# A minibinder on the helical flank of an alpha/beta hydrolase

The binder covered a surface formed mainly by two neighbouring helices of an alpha/beta hydrolase from Gammaproteobacteria, where nonpolar side chains lay among charged ones. Each candidate was made by editing the working design, meaning the best version of this 68-residue minibinder so far, and was compared with it. All structures and binding outcomes here were computed, and none was measured.

Target sequence: MTRYLILPGWQGSGPEHWQTHWQRRLPDARRVEQDDWQRPDPQRWVAALDAAIAQANAPVVLIAHSLGCVTVARWAASAPVARRQRVLAALLVAPADVERPGCPVELVGFAPLPRQPLPFPSRVVTSDNDHAISLPRAEALAQAWGSELDVLPGAGHINTRSGHRQWEEGLLHLAKLGSSQGLRVA

Starting binder: MDFMDILIKYFSKNKEDAPELQKIAKEVFSAKEFLEIFKKYLKRTGKKSPNYEIFKKIIMEEKEKKKK

A model of the two together, with the target as the first chain:
């Protein structure tokens, strides 16, 4: 059995966000809770993710959005090998470029973005018109992380405001992640 | 991480016939074939709420095509 861990970004994911809809229907899905969604702290956000992984009695798949993607990358850069091995794969939707000009002051502490390969299979889903990251930056992060990359035309920040509520189409990205994992077991 | 199981469970929440549909799908289709079924579902439903009846209907239609 696999546990899905949902990692929202800055300000959380509300009741109509695709992550909330997915959480309600995916088997054994849990949300990583943060103590302060408005004033995120990099160390506390990483610690919350680490605790959620440690508490799972099963291997986990991470489903992250925006600042949640940055949190996965920061966690992976510092976590013990035994802990990292509990992560089967990660779906990284609309990663935020916390190094971009004009990045909100609340997010700057998550810089610098880790640029080393993730120690598990991953897939980045980005849009070509996300205000939080340019497409060349998203491509560079996916390359550095060793992630497969899907680019969605005109998808904005891939959140409730951009129309990504049920977002059943997004499950194709999750399915592609599972297929890549199965083929790597050679 | 059997994505066929994931998709069926996602759409069949609280449906009594879900275990039988899952058994049929696993017996008849490869994972690749099932991904194509899911793509057909997405085209038919648009961007509306999850629709188990349409999902099931497409699975059964594709099962019948494969018998021929």
């Amino acid at each position: 059995m696999t546990r899905y861990l949902i990692l929202p970004g800055w300000q959380g994911s509300g009741p109509e966000h695709w992550q909330t809809h997915w959480q309600r229907r995916l088997p054994d899905a849990r949300r990583v809770e943060q103590d302060d969604w408005q004033r995120p702290d990099p160390q506390r956000w990483v610690a919350a993710l680490d605790a959620a992984i440690a508490q799972a009695n099963a291997p986990v798949v991470l489903i992250a959005h925006s600042l949640g993607c940055v949190t996965v990358a920061r966690w992976a850069a510092s976590a013990p090998v035994a802990r990292r091995q509990r992560v089967l794969a990660a779906l990284l939707v609309a990663p935020a470029d916390v190094e971009r000009p004009g990045c909100p002051v609340e997010l700057v502490g998550f810089a610098p973005l880790p640029r080393q390969p993730l120690p598990f299979p991953s897939r980045v889903v980005t849009s070509d018109n996300d205000h939080a990251i340019s497409l060349p930056r998203a491509e560079a992060l996916a390359q550095a992380w060793g992630s497969e990359l899907d680019v969605l035309p005109g998808a904005g920040h891939i959140n409730t405001r951009s129309g990504h509520r049920q977002w059943e189409e997004g499950l194709l990205h999750l399915a592609k992640l599972g297929s890549s994992q199965g083929l790597r077991v050679a | 991480m059997d994505f066929m199981d994931i998709l069926i469970k996602y759409f069949s929440k609280n449906k009594e016939d879900a275990p039988e549909l899952q058994k049929i799908a696993k017996e008849v289709f490869s994972a690749k074939e099932f991904l194509e079924i899911f793509k057909k579902y997405l085209k038919r439903t648009g961007k509306k709420s999850p629709n188990y009846e349409i999902f099931k209907k497409i699975i059964m239609e594709e099962k019948e095509k494969k018998k021929k």

## Along the target's C-terminal helix

If tested, L35I, in the binder's third helix, was expected to come out far behind the starting design. The leucine had only grazed target L172 and A175, and the isoleucine candidate could not be placed reliably on the target. Isoleucine branches next to the backbone, which may have suited this helical position poorly.

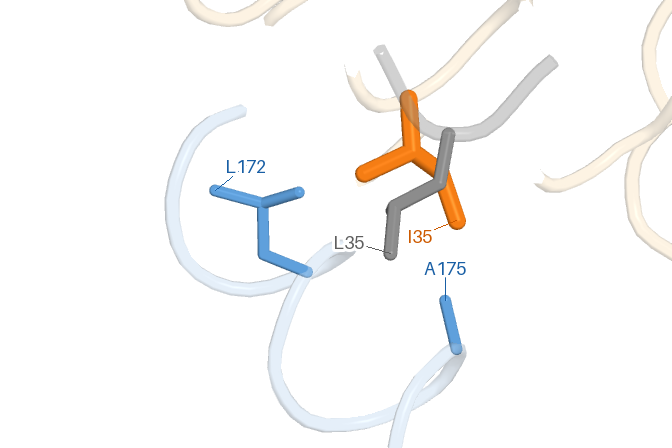
L35I laid onto the earlier pose, with the old side chain gray, the new one orange, and target L172 and A175 blue. Dashes in these pictures mark polar contacts in a single prediction; a bond that most other predictions lack is treated as absent in the text.

As a result of L35E, predicted affinity rose, and the edit was kept. The glutamate rested against target L172 and formed a salt bridge with target K176, while L172 exchanged its contact with binder L42 for one with F3. Glutamate plausibly fitted because it favors helices and carries a charge at the end of a short nonpolar stem.

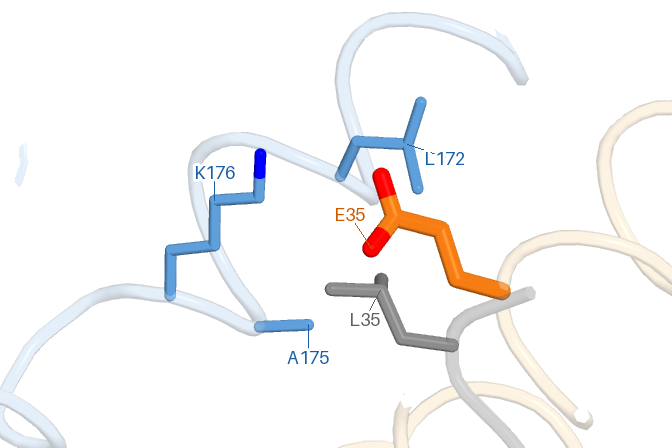
L35E beside target L172, A175 and K176.

For F3L/I6L, in the first helix, the computed verdict was an improved binder, and both edits were carried forward. Binder L3 kept the phenylalanine's contact with target A175 but gave up L172. Binder L6 settled against target L174 and A175, which isoleucine had only brushed. Elsewhere, binder M1 reached target A175 and binder F38 reached target E169, while F11 and F38 left target L171. Leucine's shape may have fitted position 6 better, but neither edit was tried alone.

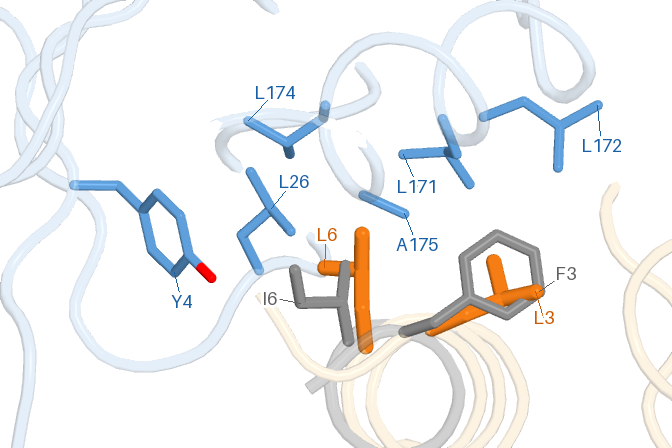
F3L/I6L with target Y4, L26, L171, L172, L174 and A175.

## Between the two target helices

The binder with Y10F, also in the first helix, was a far weaker predicted hit than the working design. Like tyrosine, phenylalanine lay against target W22, R25, L26 and L171 and made a backbone hydrogen bond to R25. Only a contact between binder M1 and target L177 disappeared. The hydroxyl thus seemed important, although the contacts did not show why.

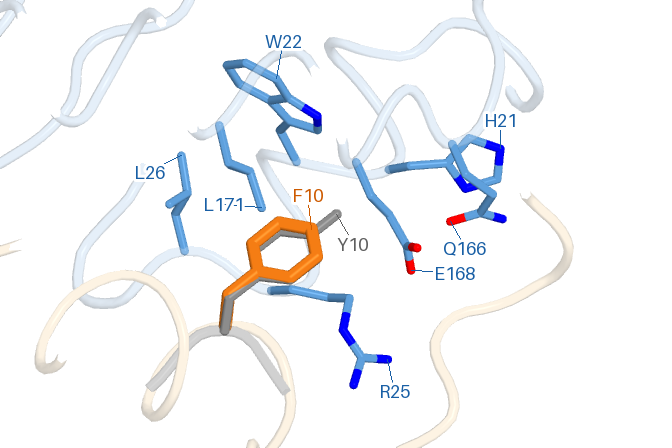
Y10F among target residues including W22, R25, L26 and L171.

In a test, Y10L/S49N was expected to finish far behind the working design. Binder L10 lost target W22 and the hydrogen bond to R25, and N49, in a binder loop, only skimmed target Q166. Binder M1 and K13 also lost contacts, though K39 gained one with target L172. Leucine may have been too small to replace the ring, but the loop edit could have contributed.

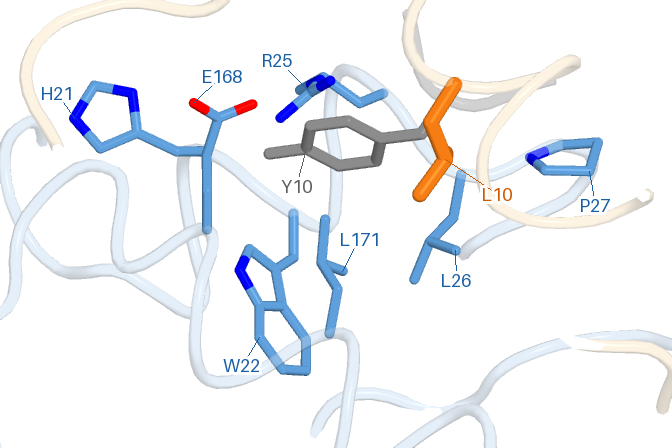
Y10L near target W22, R25, L26 and L171.

With L6F/F11R/F38M/Y41W, spanning the first and third helices, modelled affinity fell sharply. No dependable bound arrangement emerged. Previously, binder L6 had met target L174 and A175, while binder F11, F38 and Y41 had gathered around target E168, with Y41 hydrogen bonding to it. So much packing was altered together that no single edit could be blamed.

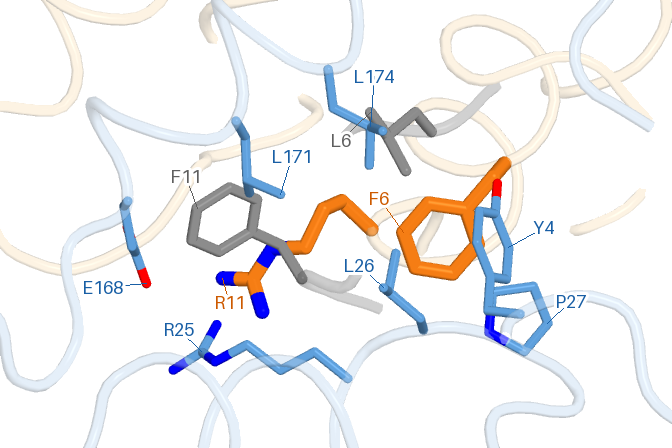
L6F and F11R with target Y4, R25, L26, E168, L171 and L174.

The predicted verdict on L6V/K13Y/F38K/L42I was a severely impaired binder, and its position on the target was uncertain. The edits shortened binder L6, replaced the loop lysine that had hydrogen bonded to the backbone of target R24, and changed third-helix side chains resting on target E168 and E169. Lost nonpolar packing was a plausible cause, though the effects could not be separated.

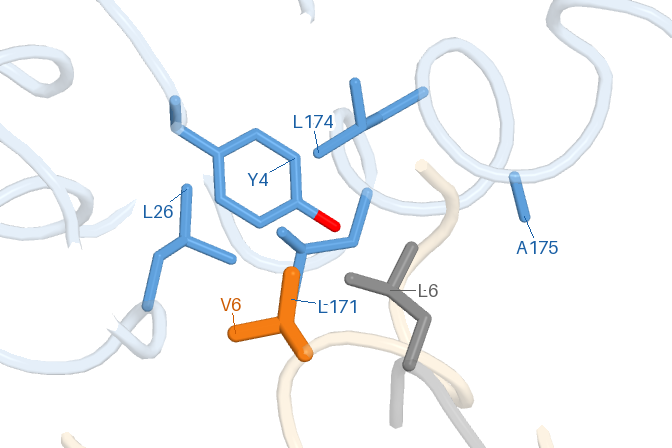
L6V laid onto the earlier pose beside target Y4, L26, L171, L174 and A175.

## The rim and the glutamate patch

The binder with K9P, in the first helix, was predicted to be a hit comparable to the working design, and K9 stayed. Lysine had lightly touched target R25 and P27, whereas proline grazed only R25. Binder L6 gained target L171, while M1 lost target L177 and F38 lost target E169. Proline usually disturbs helices, so this position appeared unusually tolerant.

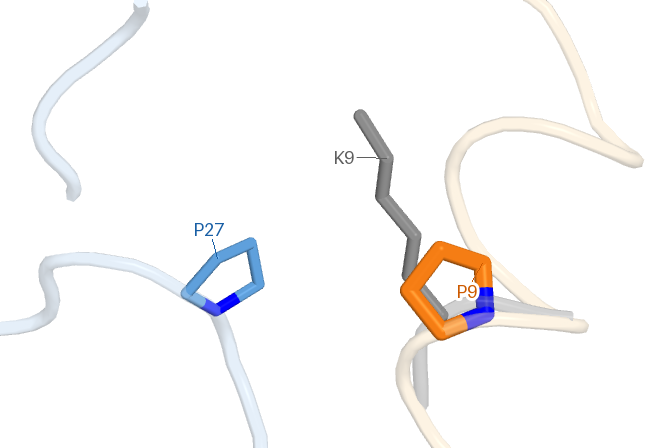
K9P beside target P27.

Were S49G tested, it was expected to come out ahead, so it joined the working design. Both serine and glycine made only glancing contact with target Q166 and E168, but binder F11 regained target L171. Glycine can adopt backbone angles that other residues find costly, and it may have let this loop settle more comfortably.

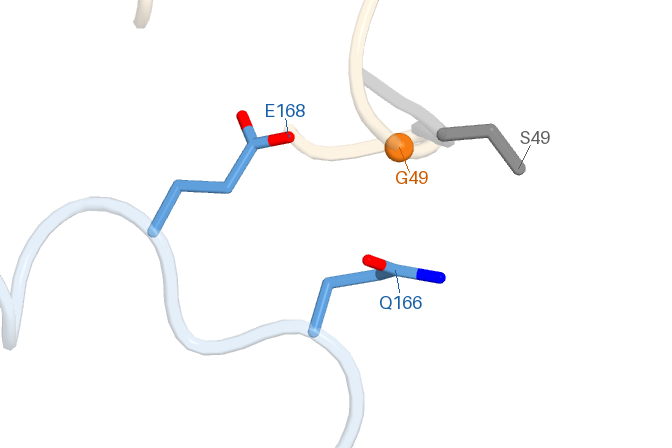
S49G near target Q166 and E168.

As a result of L42H/G49K, much predicted affinity was lost. In the third helix, leucine had sat against target E168 and E169, which histidine scarcely reached, and binder position 49 stayed peripheral. Binder Y41 lost its hydrogen bond to E168, K47 left E169, and F11 left target L171. Either the more polar ring or the removal of glycine could have unsettled this region.

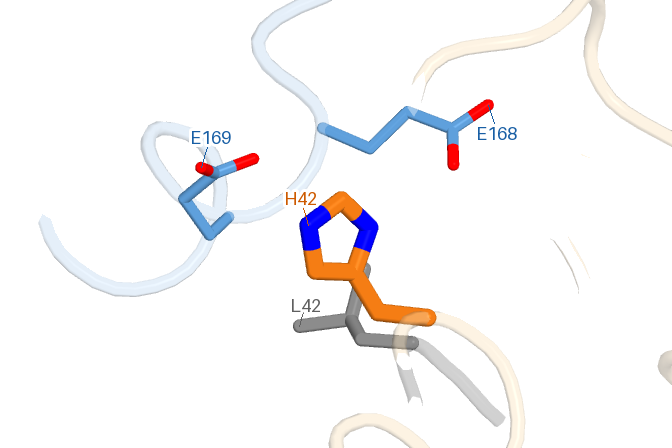
L42H beside target E168 and E169.

For F38K alone, the computed verdict was a greatly impaired binder. The third-helix phenylalanine had covered target E168, E169 and L172, and the lysine candidate found no convincing placement. A positive charge might look attractive beside glutamates, but their side chains also offer carbon surface, which the ring probably buried together with L172.

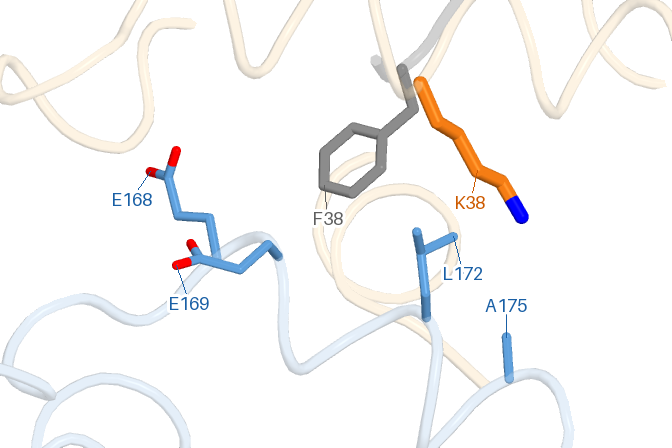
F38K laid onto the earlier pose beside target E168, E169 and L172.

The binder with K9D was modelled as a comparable hit, and the working design was left unchanged. Aspartate leaned on target P27, which lysine had only brushed, but neither that contact nor the reversed charge brought a clear benefit.

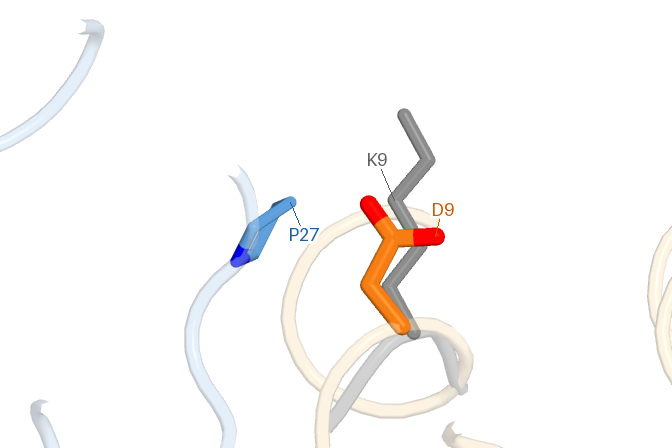
K9D next to target P27.

If tested, D2N/K9D was expected to finish level with the working design, and it was not adopted. Binder D9 again met target P27. Position 2, at the binder's N-terminal end, had no lasting target contact as either residue, which may explain why its charge mattered little.

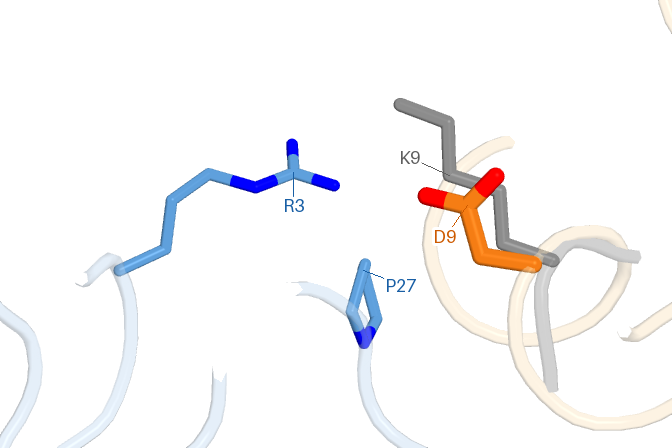
K9D with target R3 and P27.

## The binder's outer positions and contact face

With K26Y, predicted affinity was essentially neither gained nor lost, and lysine was retained. Neither side chain at this position in the binder's second helix engaged the target consistently, so the new ring apparently had little to offer.

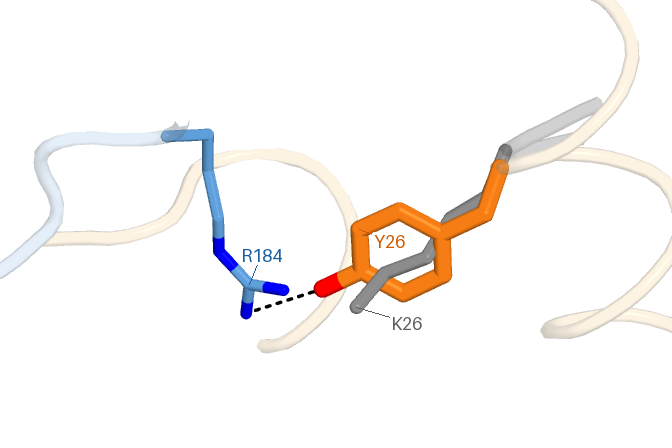
K26Y with target R184.

The modelled verdict on L6W/G49S was a much poorer binder, with no trustworthy bound structure. Tryptophan may have been too bulky for the space binder L6 occupied against target L174 and A175. However, this candidate also undid the favorable loop glycine, so the loss could not be assigned to tryptophan alone.

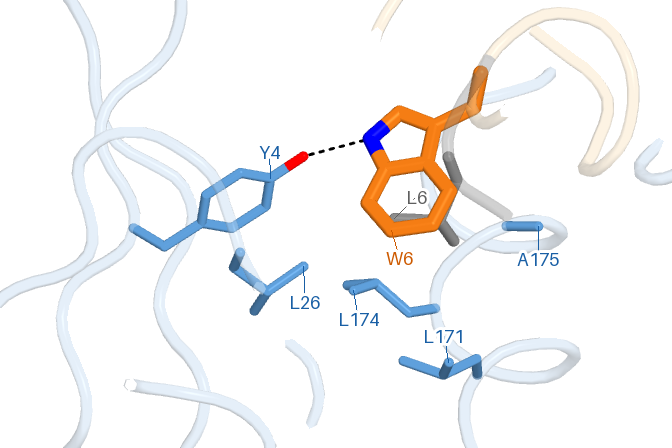
L6W among target Y4, L26, L171, L174 and A175.

The binder with M4I/K9D/A18R/Q22L was a stronger predicted hit and became the working design. Binder D9 lay against target P27 and now formed a salt bridge with target R3. Binder positions 4, in the first helix, and 18 and 22, in the second, had no persistent target contact before or after. Because K9D alone had changed little, the gain presumably needed at least one of the other edits, perhaps through an effect on the binder's fold.

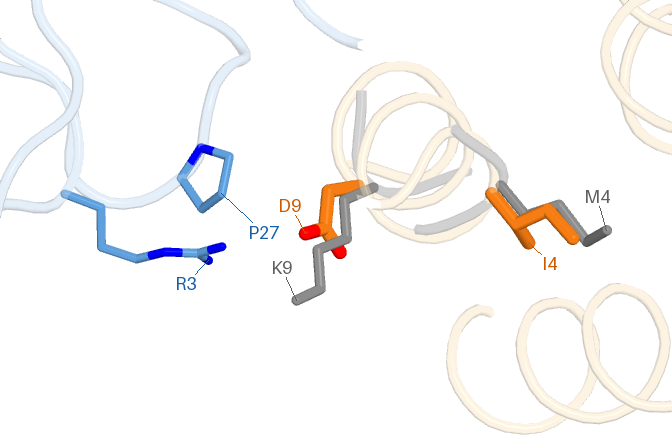
K9D and M4I with target R3 and P27.

Put to a test, F38K/P50V was expected to trail the working design badly. The edits removed the ring covering target E168, E169 and L172 and the loop proline resting on target R25, and the complex could not be modelled with confidence. F38K had been enough for a large predicted loss earlier, leaving the effect of P50V unknown.

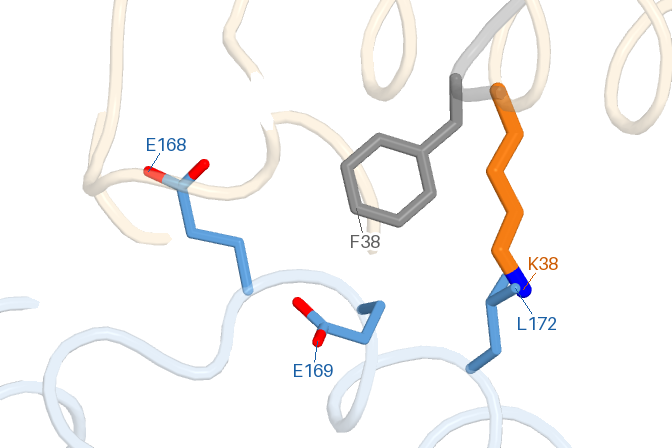
F38K superimposed on the earlier pose, with target E168, E169 and L172.

As a result of L6N/K47V, computed affinity dropped steeply. Binder N6 hydrogen bonded to target Y4 and the backbone of L174 and still met A175, but it lost leucine's packing against L171 and L174. In the binder's loop, V47 hardly reached target E169, with which lysine had formed a salt bridge. Binder F38 shifted from the target glutamates to L171, and M1 from target A175 to V61. The new hydrogen bonds apparently did not repay the combined loss of nonpolar packing and charge pairing.

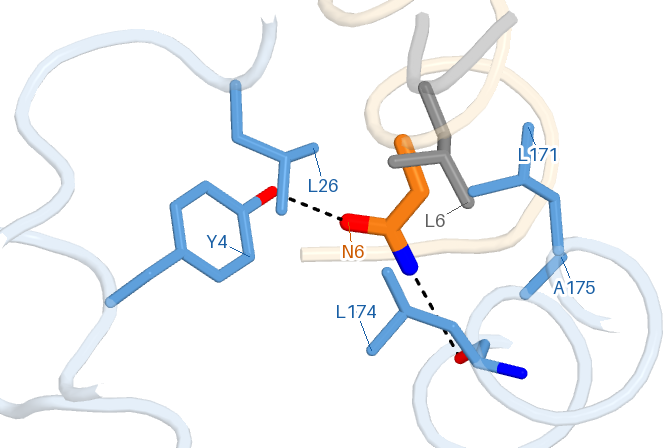
L6N among target Y4, L26, L171, L174 and A175.

## The interface as a whole

The best design carried F3L/M4I/I6L/K9D/A18R/Q22L/L35E/S49G. It was predicted to bind far better than the starting design, and its interface was modelled with confidence.

Final binder: MDLIDLLIDYFSKNKEDRPELLKIAKEVFSAKEFEEIFKKYLKRTGKKGPNYEIFKKIIMEEKEKKKK

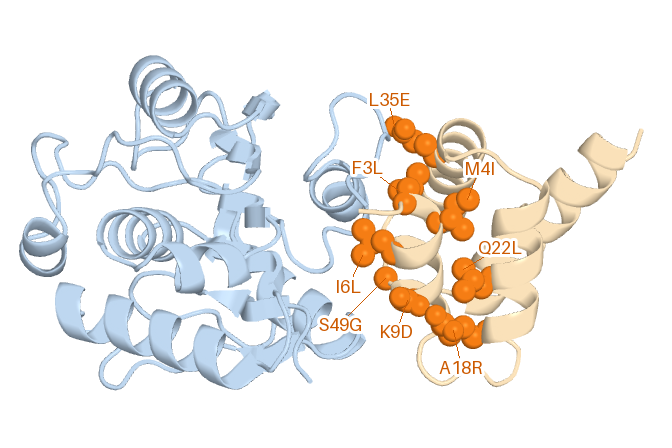
The final complex, with the target pale blue, the binder pale orange, and side chains that differ from the start as orange spheres.

The predictions favored a nonpolar centre, with binder leucines 3, 6 and 7 spread over target L171, L174 and A175, and binder F11 against target E168 and L171. Single edits gave the clearest support to tyrosine at binder position 10, lying across target W22, R25, L26 and L171, and to phenylalanine at 38, over target E168, E169 and L172.

Around that centre, they favored glycine at binder position 49 and glutamate at 35, although the final model showed E35 against target L172 without its earlier salt bridge. Binder D9 and K47 paired with target R3 and E169, respectively, but evidence for their value came only from combined edits.

The predictions argued against isoleucine at binder position 35, removing the hydroxyl at 10, and lysine at 38. Less directly, since other edits always came along, they discouraged replacing binder L42 or making L6 bulkier, smaller or polar.